Scientist: The target is bacterial L-threonylcarbamoyladenylate synthase: MKSCETSVDLAVEHLRQGHIVAFPTETYYGLAVDPDNQSAVERLFALKNRPVDKPLLLLIENTTQLRNLVSMVPQDFKPLMDKHWPGPLTLVFPALDSVSPKITAGSKTVGVRISPHPIAARLVQKFGKPITATSANLSGKPPAKTALEISTMFVSDIDFILDGGETTAGLCSTIVGLKGSQLIVIRQGEIDIFAA

The starting nanobody, numbered sequentially, is: DVQLVESGGGLVQAGGSLRLSCAASGFGYNILRSYWGRQAPGKGREWVSGIRDRGDNTYYADSVKGRFTISRDNAKNTLYLQMNNLKPEDTALYYCARQGVGGLPNIYWGQGTQVTVSS

Predicted structure:
């Protein structure tokens, strides 16, 4: 039975319909919606009881997809992308006006990462455009590491769960942005951008 | 122990109708979503339609919108696909699938029922 590819195809169809899909990453399980579907994004905020002023992070397949998300790629980000992507590093870019304010939370920035997890990578690839990647948790609670934890936490409010077994990381992604021209660490995860 | 059994396939002329059924047994947990898929000879699998456990929130592939209707009967634990205005391109093995909750979410598959649409 071709269950892994068939399950990713089903998840893609859910995303196309504006549904919420739980999926594994190299850190924790994430929640995906089509970021261009405003009602799906609103449903995601409601599901998590997430404050509307907290931006959603995106996964992309490769750096060519940045063309439709970011107004520029800061020079200081290029070595970080080369060294750490795919990997648990999220970079916060200046956003194009076309990126929804519901994603940016009004900040005019967008957080982006390329996940090395084979299921997450395949989902983004087959969907053909970026997906949201917020942690699979209720606000303020620990993120889910298994499909069972997701089904227990959200019951039937998730439309589809891509089961990839237990995720192995103990930390969320490192989040890095700019303050002026200076790199800043917004959240420290496993990646230390200042280490050799 | 989990079984999905499809029925209602057969030979039909183009423009005709069929109703497929999928009876489920052996489930020890709630169903999140149920689906119909199909596989035409020499082609990959295609997801045709899906429905949430409560009977709301349906999905249809573009190739079948307006012609096919998914529904369910919880009392009989049975999933249905009403197929109208059938075309030769609808010829395929049709199978149901279900995803549960309350354990590891798994997709369970039926064996399929053949639909053949003659021109």
């Amino acid at each position: 039975m071709k269950s892994c590819e068939t399950s990713v195809d089903l998840a893609v169809e859910h995303l196309r319909q504006g549904h919420i899909v739980a999926f594994p990453t190299e850190t924790y399980y994430g929640l995906a919606v089509d970021p261009d579907n405003q009602s799906a994004v609103e449903r995601l905020f409601a599901l998590k009881n997430r404050p509307v002023d907290k931006p959603l992070l995106l996964l992309i397949e490769n750096t060519t997809q940045l063309r439709n998300l970011v107004s520029m790629v800061p020079q200081d980000f290029k070595p970080l992308m080369d060294k750490h992507w795919p990997g648990p590093l999220t970079l916060v870019f200046p956003a194009l006006d076309s990126v929804s304010p519901k994603i940016t939370a009004g900040s005019k920035t967008v957080g982006v990462r390329i996940s090395p997890h084979p299921i997450a990578a395949r989902l983004v690839q087959k969907f053909g455009k970026p997906i949201t990647a917020t942690s699979a948790n209720l606000s303020g609670k620990p993120p889910a590491k298994t499909a069972l934890e997701i089904s227990t936490m959200f019951v039937s409010d998730i439309d589809f769960i891509l089961d990839g077994g237990e995720t192995t990381a103990g930390l969320c992604s490192t989040i890095v942005g700019l303050k002026g021209s200076q790199l800043i660490v917004i959240r420290q995860g496993e990646i230390d951008i200042f280490a050799a | 122990d989990v079984q999905l059994v499809e029925s209602g396939g057969g030979l039909v002329q183009a423009g005709g109708s069929l109703r497929l059924s999928c009876a489920a047994s052996g489930f020890g947990y709630n169903i999140l979503r149920s689906y119909w898929g199909r596989q035409a000879p020499g082609k990959g699998r295609e997801w045709v339609s899906g429905i949430r456990d409560r009977g709301d929130n349906t999905y249809y592939a573009d190739s079948v919108k307006g012609r096919f209707t998914i529904s369910r009967d919880n009392a009989k634990n049975t999933l249905y696909l009403q197929m109208n205005n059938l075309k030769p391109e609808d010829t395929a093995l049709y199978y149901c699938a279900r995803q549960g909750v309350g354990g590891l979410p798994n997709i369970y598959w039926g064996q399929g029922t053949q639909v053949t649409v003659s021109s």

Colleague: All structures and binding effects here are computed, not measured.

Scientist: What does R33W+D53W+G100E+P105A do?

Colleague: It is predicted to be highly advantageous and becomes the parent. The start has no reliable binding pose. Now Trp33 in CDR1 lies against target His14 and His19 and hydrogen-bonds to Asp159, chemistry that suits an indole. Trp53 meets target Ser156, Ala105 meets target Ile161 and Asp163, and Glu100 makes no lasting contact. No single mutation can take the credit.

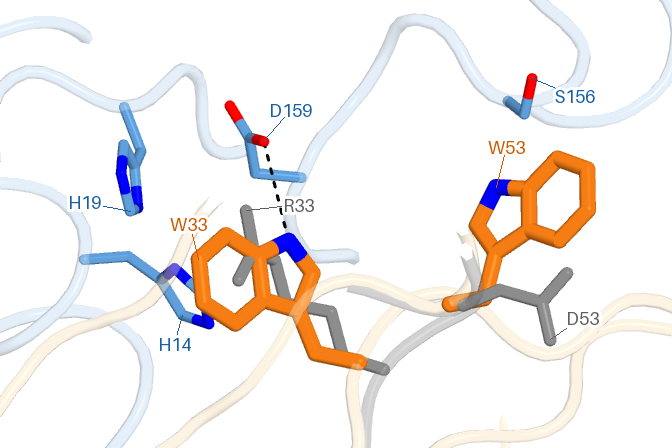
R33W+D53W, with old side chains gray, new ones orange, and target His14, His19, Ser156 and Asp159 blue. Only one of the repeated predictions is pictured each time, with dashes for its possible hydrogen bonds; only those that persist from model to model count as bonds in the text.

Scientist: And L32S+Q99I+G102L+L104K?

Colleague: The predicted effect is strongly negative, with no dependable pose. In the parent, Leu32 touches target Ile161, and Gln99 in CDR3 hydrogen-bonds to that strand residue's backbone. An isoleucine side chain cannot make this bond, which may contribute.

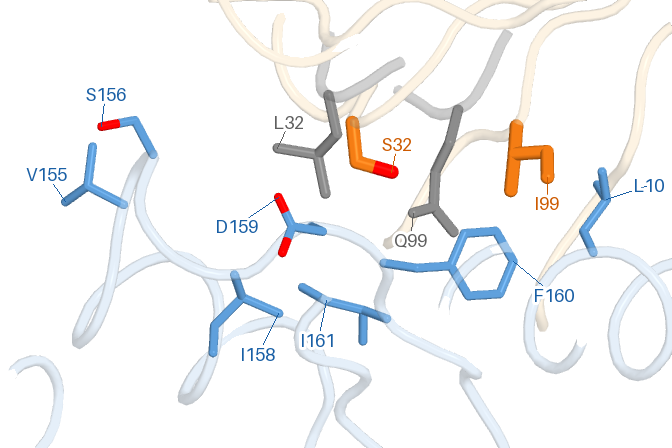
L32S+Q99I with target Asp159, Phe160 and Ile161.

Scientist: What about N57S+L104S+I107L?

Colleague: This is expected to enhance affinity and becomes the parent. CDR3 position 107 moves from target Ser7 and Phe160 to helical Leu10, a plausible hydrophobic match. Ser57 only grazes target His19, where asparagine made a hydrogen bond, and position 104 stays peripheral.

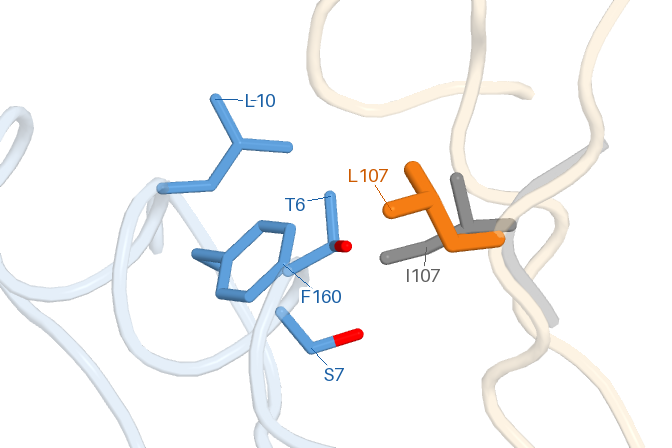
I107L with target Ser7, Leu10 and Phe160.

Scientist: How does G102W+S104L fare?

Colleague: It is predicted to be damaging, so the parent stays. Trp102 loses glycine's light contacts with target Ala147, Leu148 and Ser151, while Leu104 brushes target Asp163 but no longer Ala147. Bulk may keep CDR3 from approaching that helix.

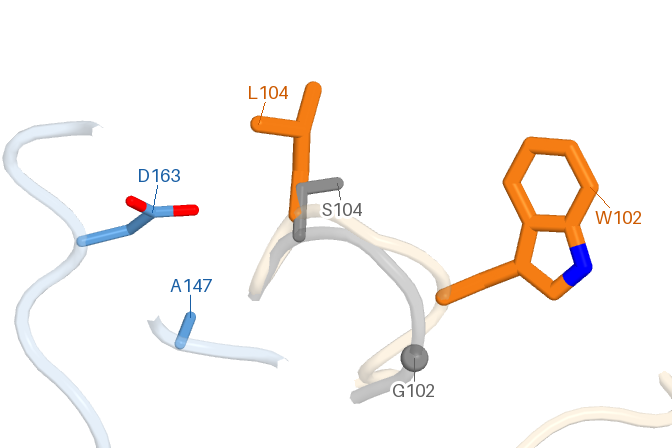
G102W+S104L with target Ala147 and Asp163.

Scientist: And W33E+A105L?

Colleague: Affinity is expected to fall sharply. Glu33 hydrogen-bonds to target His14 but loses tryptophan's contacts with His19 and Asp159, possibly repelled by the aspartate. The binder shifts, with Leu105 leaving target Ile161 and Asp163 for Ser7, Val8 and Ile119.

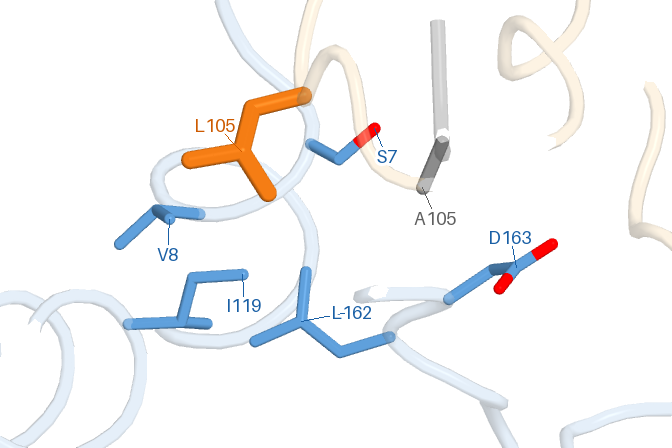
A105L with target Ser7, Val8, Ile119 and Asp163, the old binder superimposed on the new pose.

Scientist: What happens with W33M+G103S?

Colleague: The predicted effect is strongly negative. Met33 keeps target His14 but loses His19 and Asp159, while position 103 still skims target Leu148. Binder Arg52 gains a salt bridge to target Asp159, apparently too little to replace the broad, hydrogen-bonding indole.

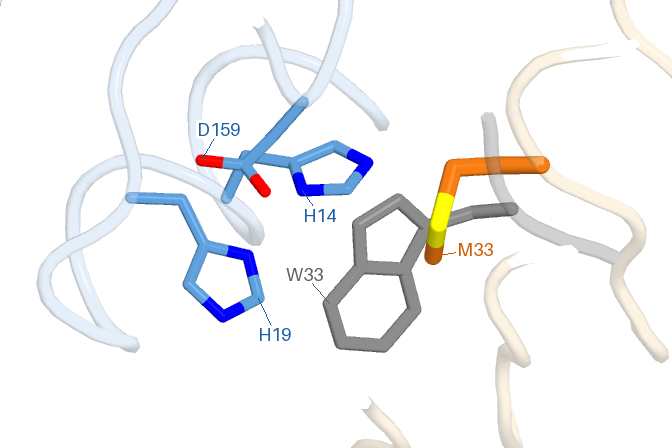
W33M with target His14, His19 and Asp159.

Scientist: And L32W+Q99I+L107Y?

Colleague: This variant is predicted to be very damaging and has no trustworthy pose. Larger rings replace the leucines that rest on target Ser156, Asp159 and Leu10, so crowding is possible. The Gln99 bond to the target backbone is also removed again.

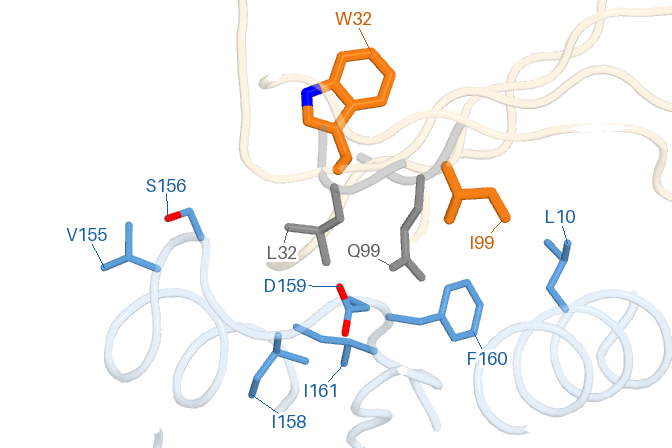
L32W+Q99I with target Ser156, Asp159, Phe160 and Ile161.

Scientist: What of Y35L+Q99W+L107H?

Colleague: It is expected to reduce affinity greatly, leaving no clear pose. In the parent, Tyr35 hydrogen-bonds to target His14 and, like binder Leu107, covers target Leu10. Tryptophan may also fit poorly where Gln99 meets target Phe160 and Ile161, but the effects cannot be separated.

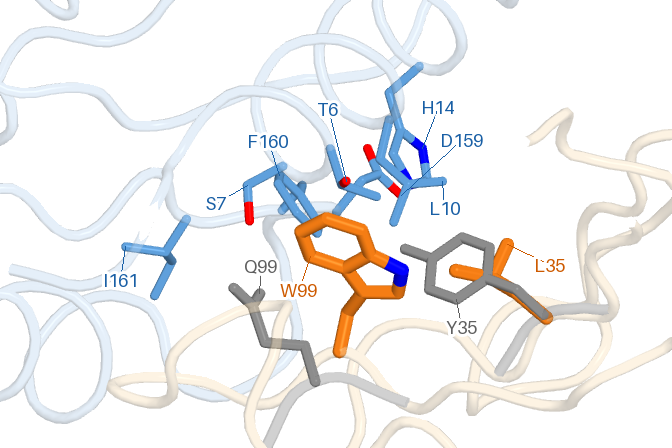
Y35L+Q99W overlaid on the parent's pose, with target Leu10, His14, Phe160 and Ile161.

Scientist: How about W33K+Q99L+G102E?

Colleague: A large negative effect is predicted, and the pose is unresolved. Lysine lacks the ring that covers target His14 and His19, and leucine lacks the amide that bonds to target Ile161. Any attraction between Lys33 and target Asp159 seems insufficient.

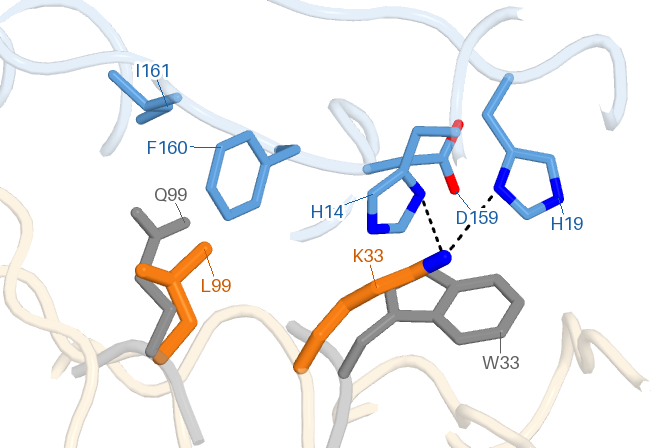
W33K+Q99L with target His14, His19, Asp159 and Ile161.

Scientist: And Y35H+R52S+W53T+V101N?

Colleague: That is predicted to be severely damaging, with no reliable pose. Besides changing Tyr35, it removes the binder's Arg52 and Trp53, both contacting target Ser156, and Val101, which rests on target Ser151 and Ile161. These losses presumably outweigh any relief of repulsion between Arg52 and target Arg43.

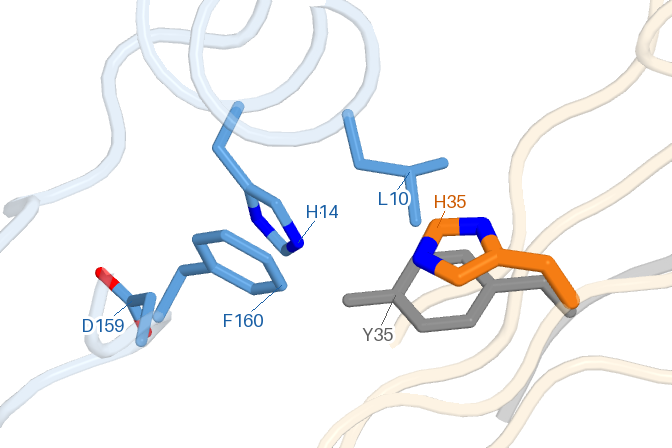
Y35H with target Leu10, His14, Asp159 and Phe160.

Scientist: What does Y35T+G103V+S104E do?

Colleague: It is predicted to be tolerated, with essentially no change, so the parent stays. Thr35 keeps target Leu10 but loses His14, while binder positions 103 and 104 remain marginal. Tyrosine's hydrogen bond looks dispensable here, though new contacts, such as binder Trp47 against target Glu13, may compensate.

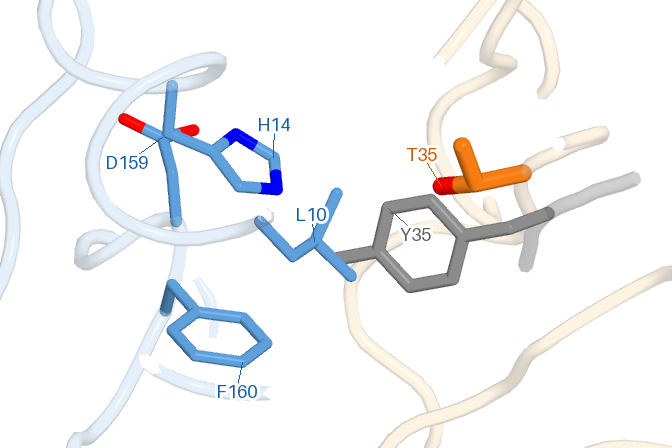
Y35T with target Leu10 and His14.

Scientist: And L32N+W33N+Y35F+Q99F?

Colleague: A steep reduction in affinity is expected, and no convincing pose emerges. Losing both Trp33 against the target histidines and Gln99 against the target strand is a plausible cause, although any of the mutations could contribute.

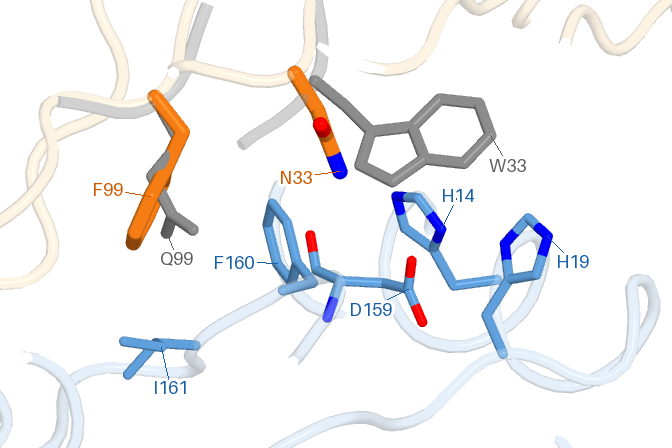
W33N+Q99F overlaid on the parent's pose, with target His14, His19, Phe160 and Ile161.

Scientist: What about L32N+N106R?

Colleague: The predicted effect is positive, and this becomes the parent. Where Leu32 lay against target Ser156 and Asp159, Asn32 hydrogen-bonds to the backbone of target Ser156 and Ile158. An amide suits such a loop. Arg106, like the asparagine it replaces, makes no persistent contact, though its contribution isn't isolated. Elsewhere, binder Trp47 and Gly102 gain bonds to the backbone of target Thr6 and Ser151, respectively, while binder Trp53 loses its contact.

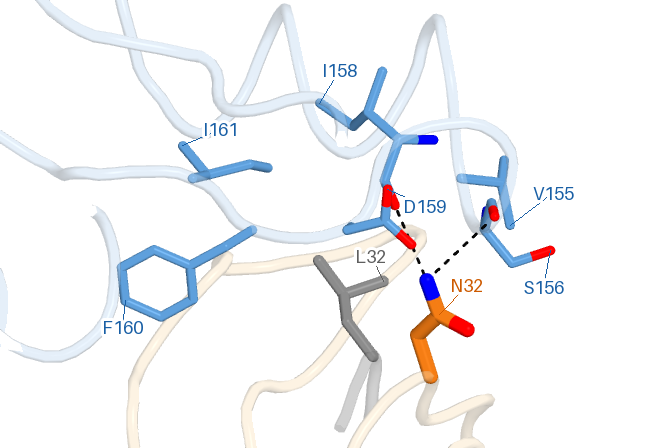
L32N with target Ser156, Ile158 and Asp159.

Scientist: And W33T+Y59Q+Q99M?

Colleague: It is predicted to be highly damaging, without a dependable pose. Threonine is probably too small to span the target histidines, and methionine cannot reproduce glutamine's hydrogen bond. The CDR2 ring lying on target Glu13 and Gln17 goes too.

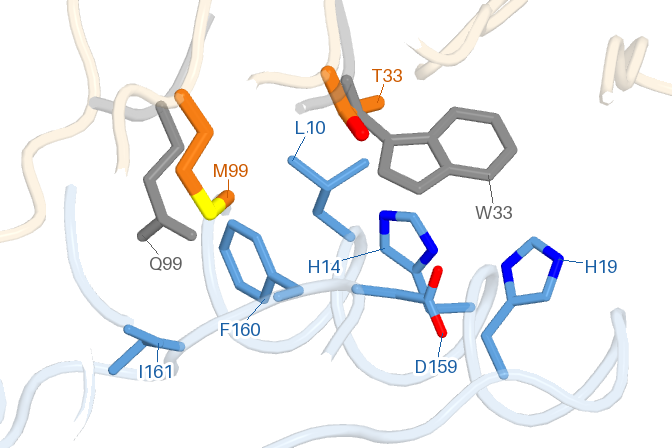
W33T+Q99M overlaid on the parent's pose, with target His14, His19, Phe160 and Ile161.

Scientist: How does Y59W+S104Y+A105L+L107D fare?

Colleague: It is expected to reduce affinity substantially. Asp107 loses leucine's packing against target Leu10 and Phe160, a surface ill suited to charge. Leu105 keeps target Ile161 but loses Ala147, and Tyr104 has no stable contact. Although Trp59 adds target Leu10, the pose moves and binder Asn32 loses target Ser156.

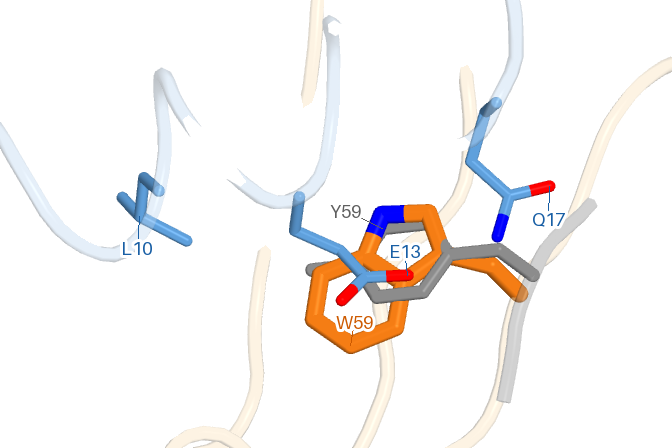
Y59W with target Leu10, Glu13 and Gln17.

Scientist: Which design is best overall?

Colleague: The one carrying L32N+R33W+D53W+N57S+G100E+L104S+P105A+N106R+I107L. It has a confidently modelled interface and is predicted to be far better than the start: DVQLVESGGGLVQAGGSLRLSCAASGFGYNINWSYWGRQAPGKGREWVSGIRWRGDSTYYADSVKGRFTISRDNAKNTLYLQMNNLKPEDTALYYCARQEVGGSARLYWGQGTQVTVSS

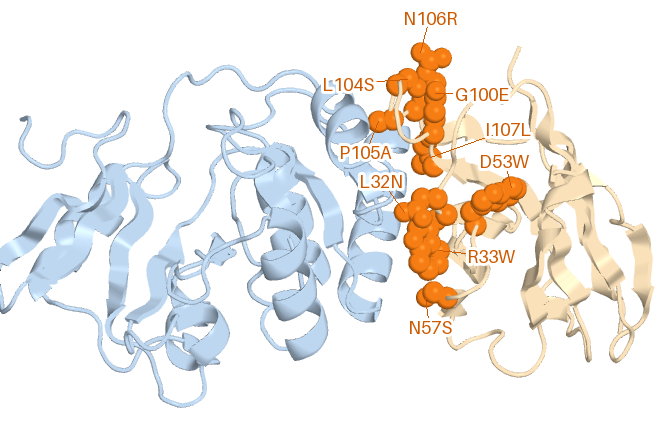
The final complex, with the target pale blue, the binder pale orange and side chains differing from the start as orange spheres.

Scientist: So what does this target want from a binder?

Colleague: The predictions favor tryptophan at binder position 33, against target His14, His19 and Asp159, and glutamine at 99, lying on target Phe160 and bonding to the Ile161 backbone. Every variant replacing either fares much worse, though always alongside other mutations. They also favor a small amide at 32 for the target loop's backbone, leucine at 107 for target Leu10 and Phe160, and compact Gly102 and Ala105. Binder Tyr35, Trp47 and Tyr59 line the target's first helix, with some latitude at 35 and at peripheral 103 and 104. The predictions argue against replacing Trp33 or Gln99 and, more tentatively, against bulk at 102 or 105 and negative charge at 107.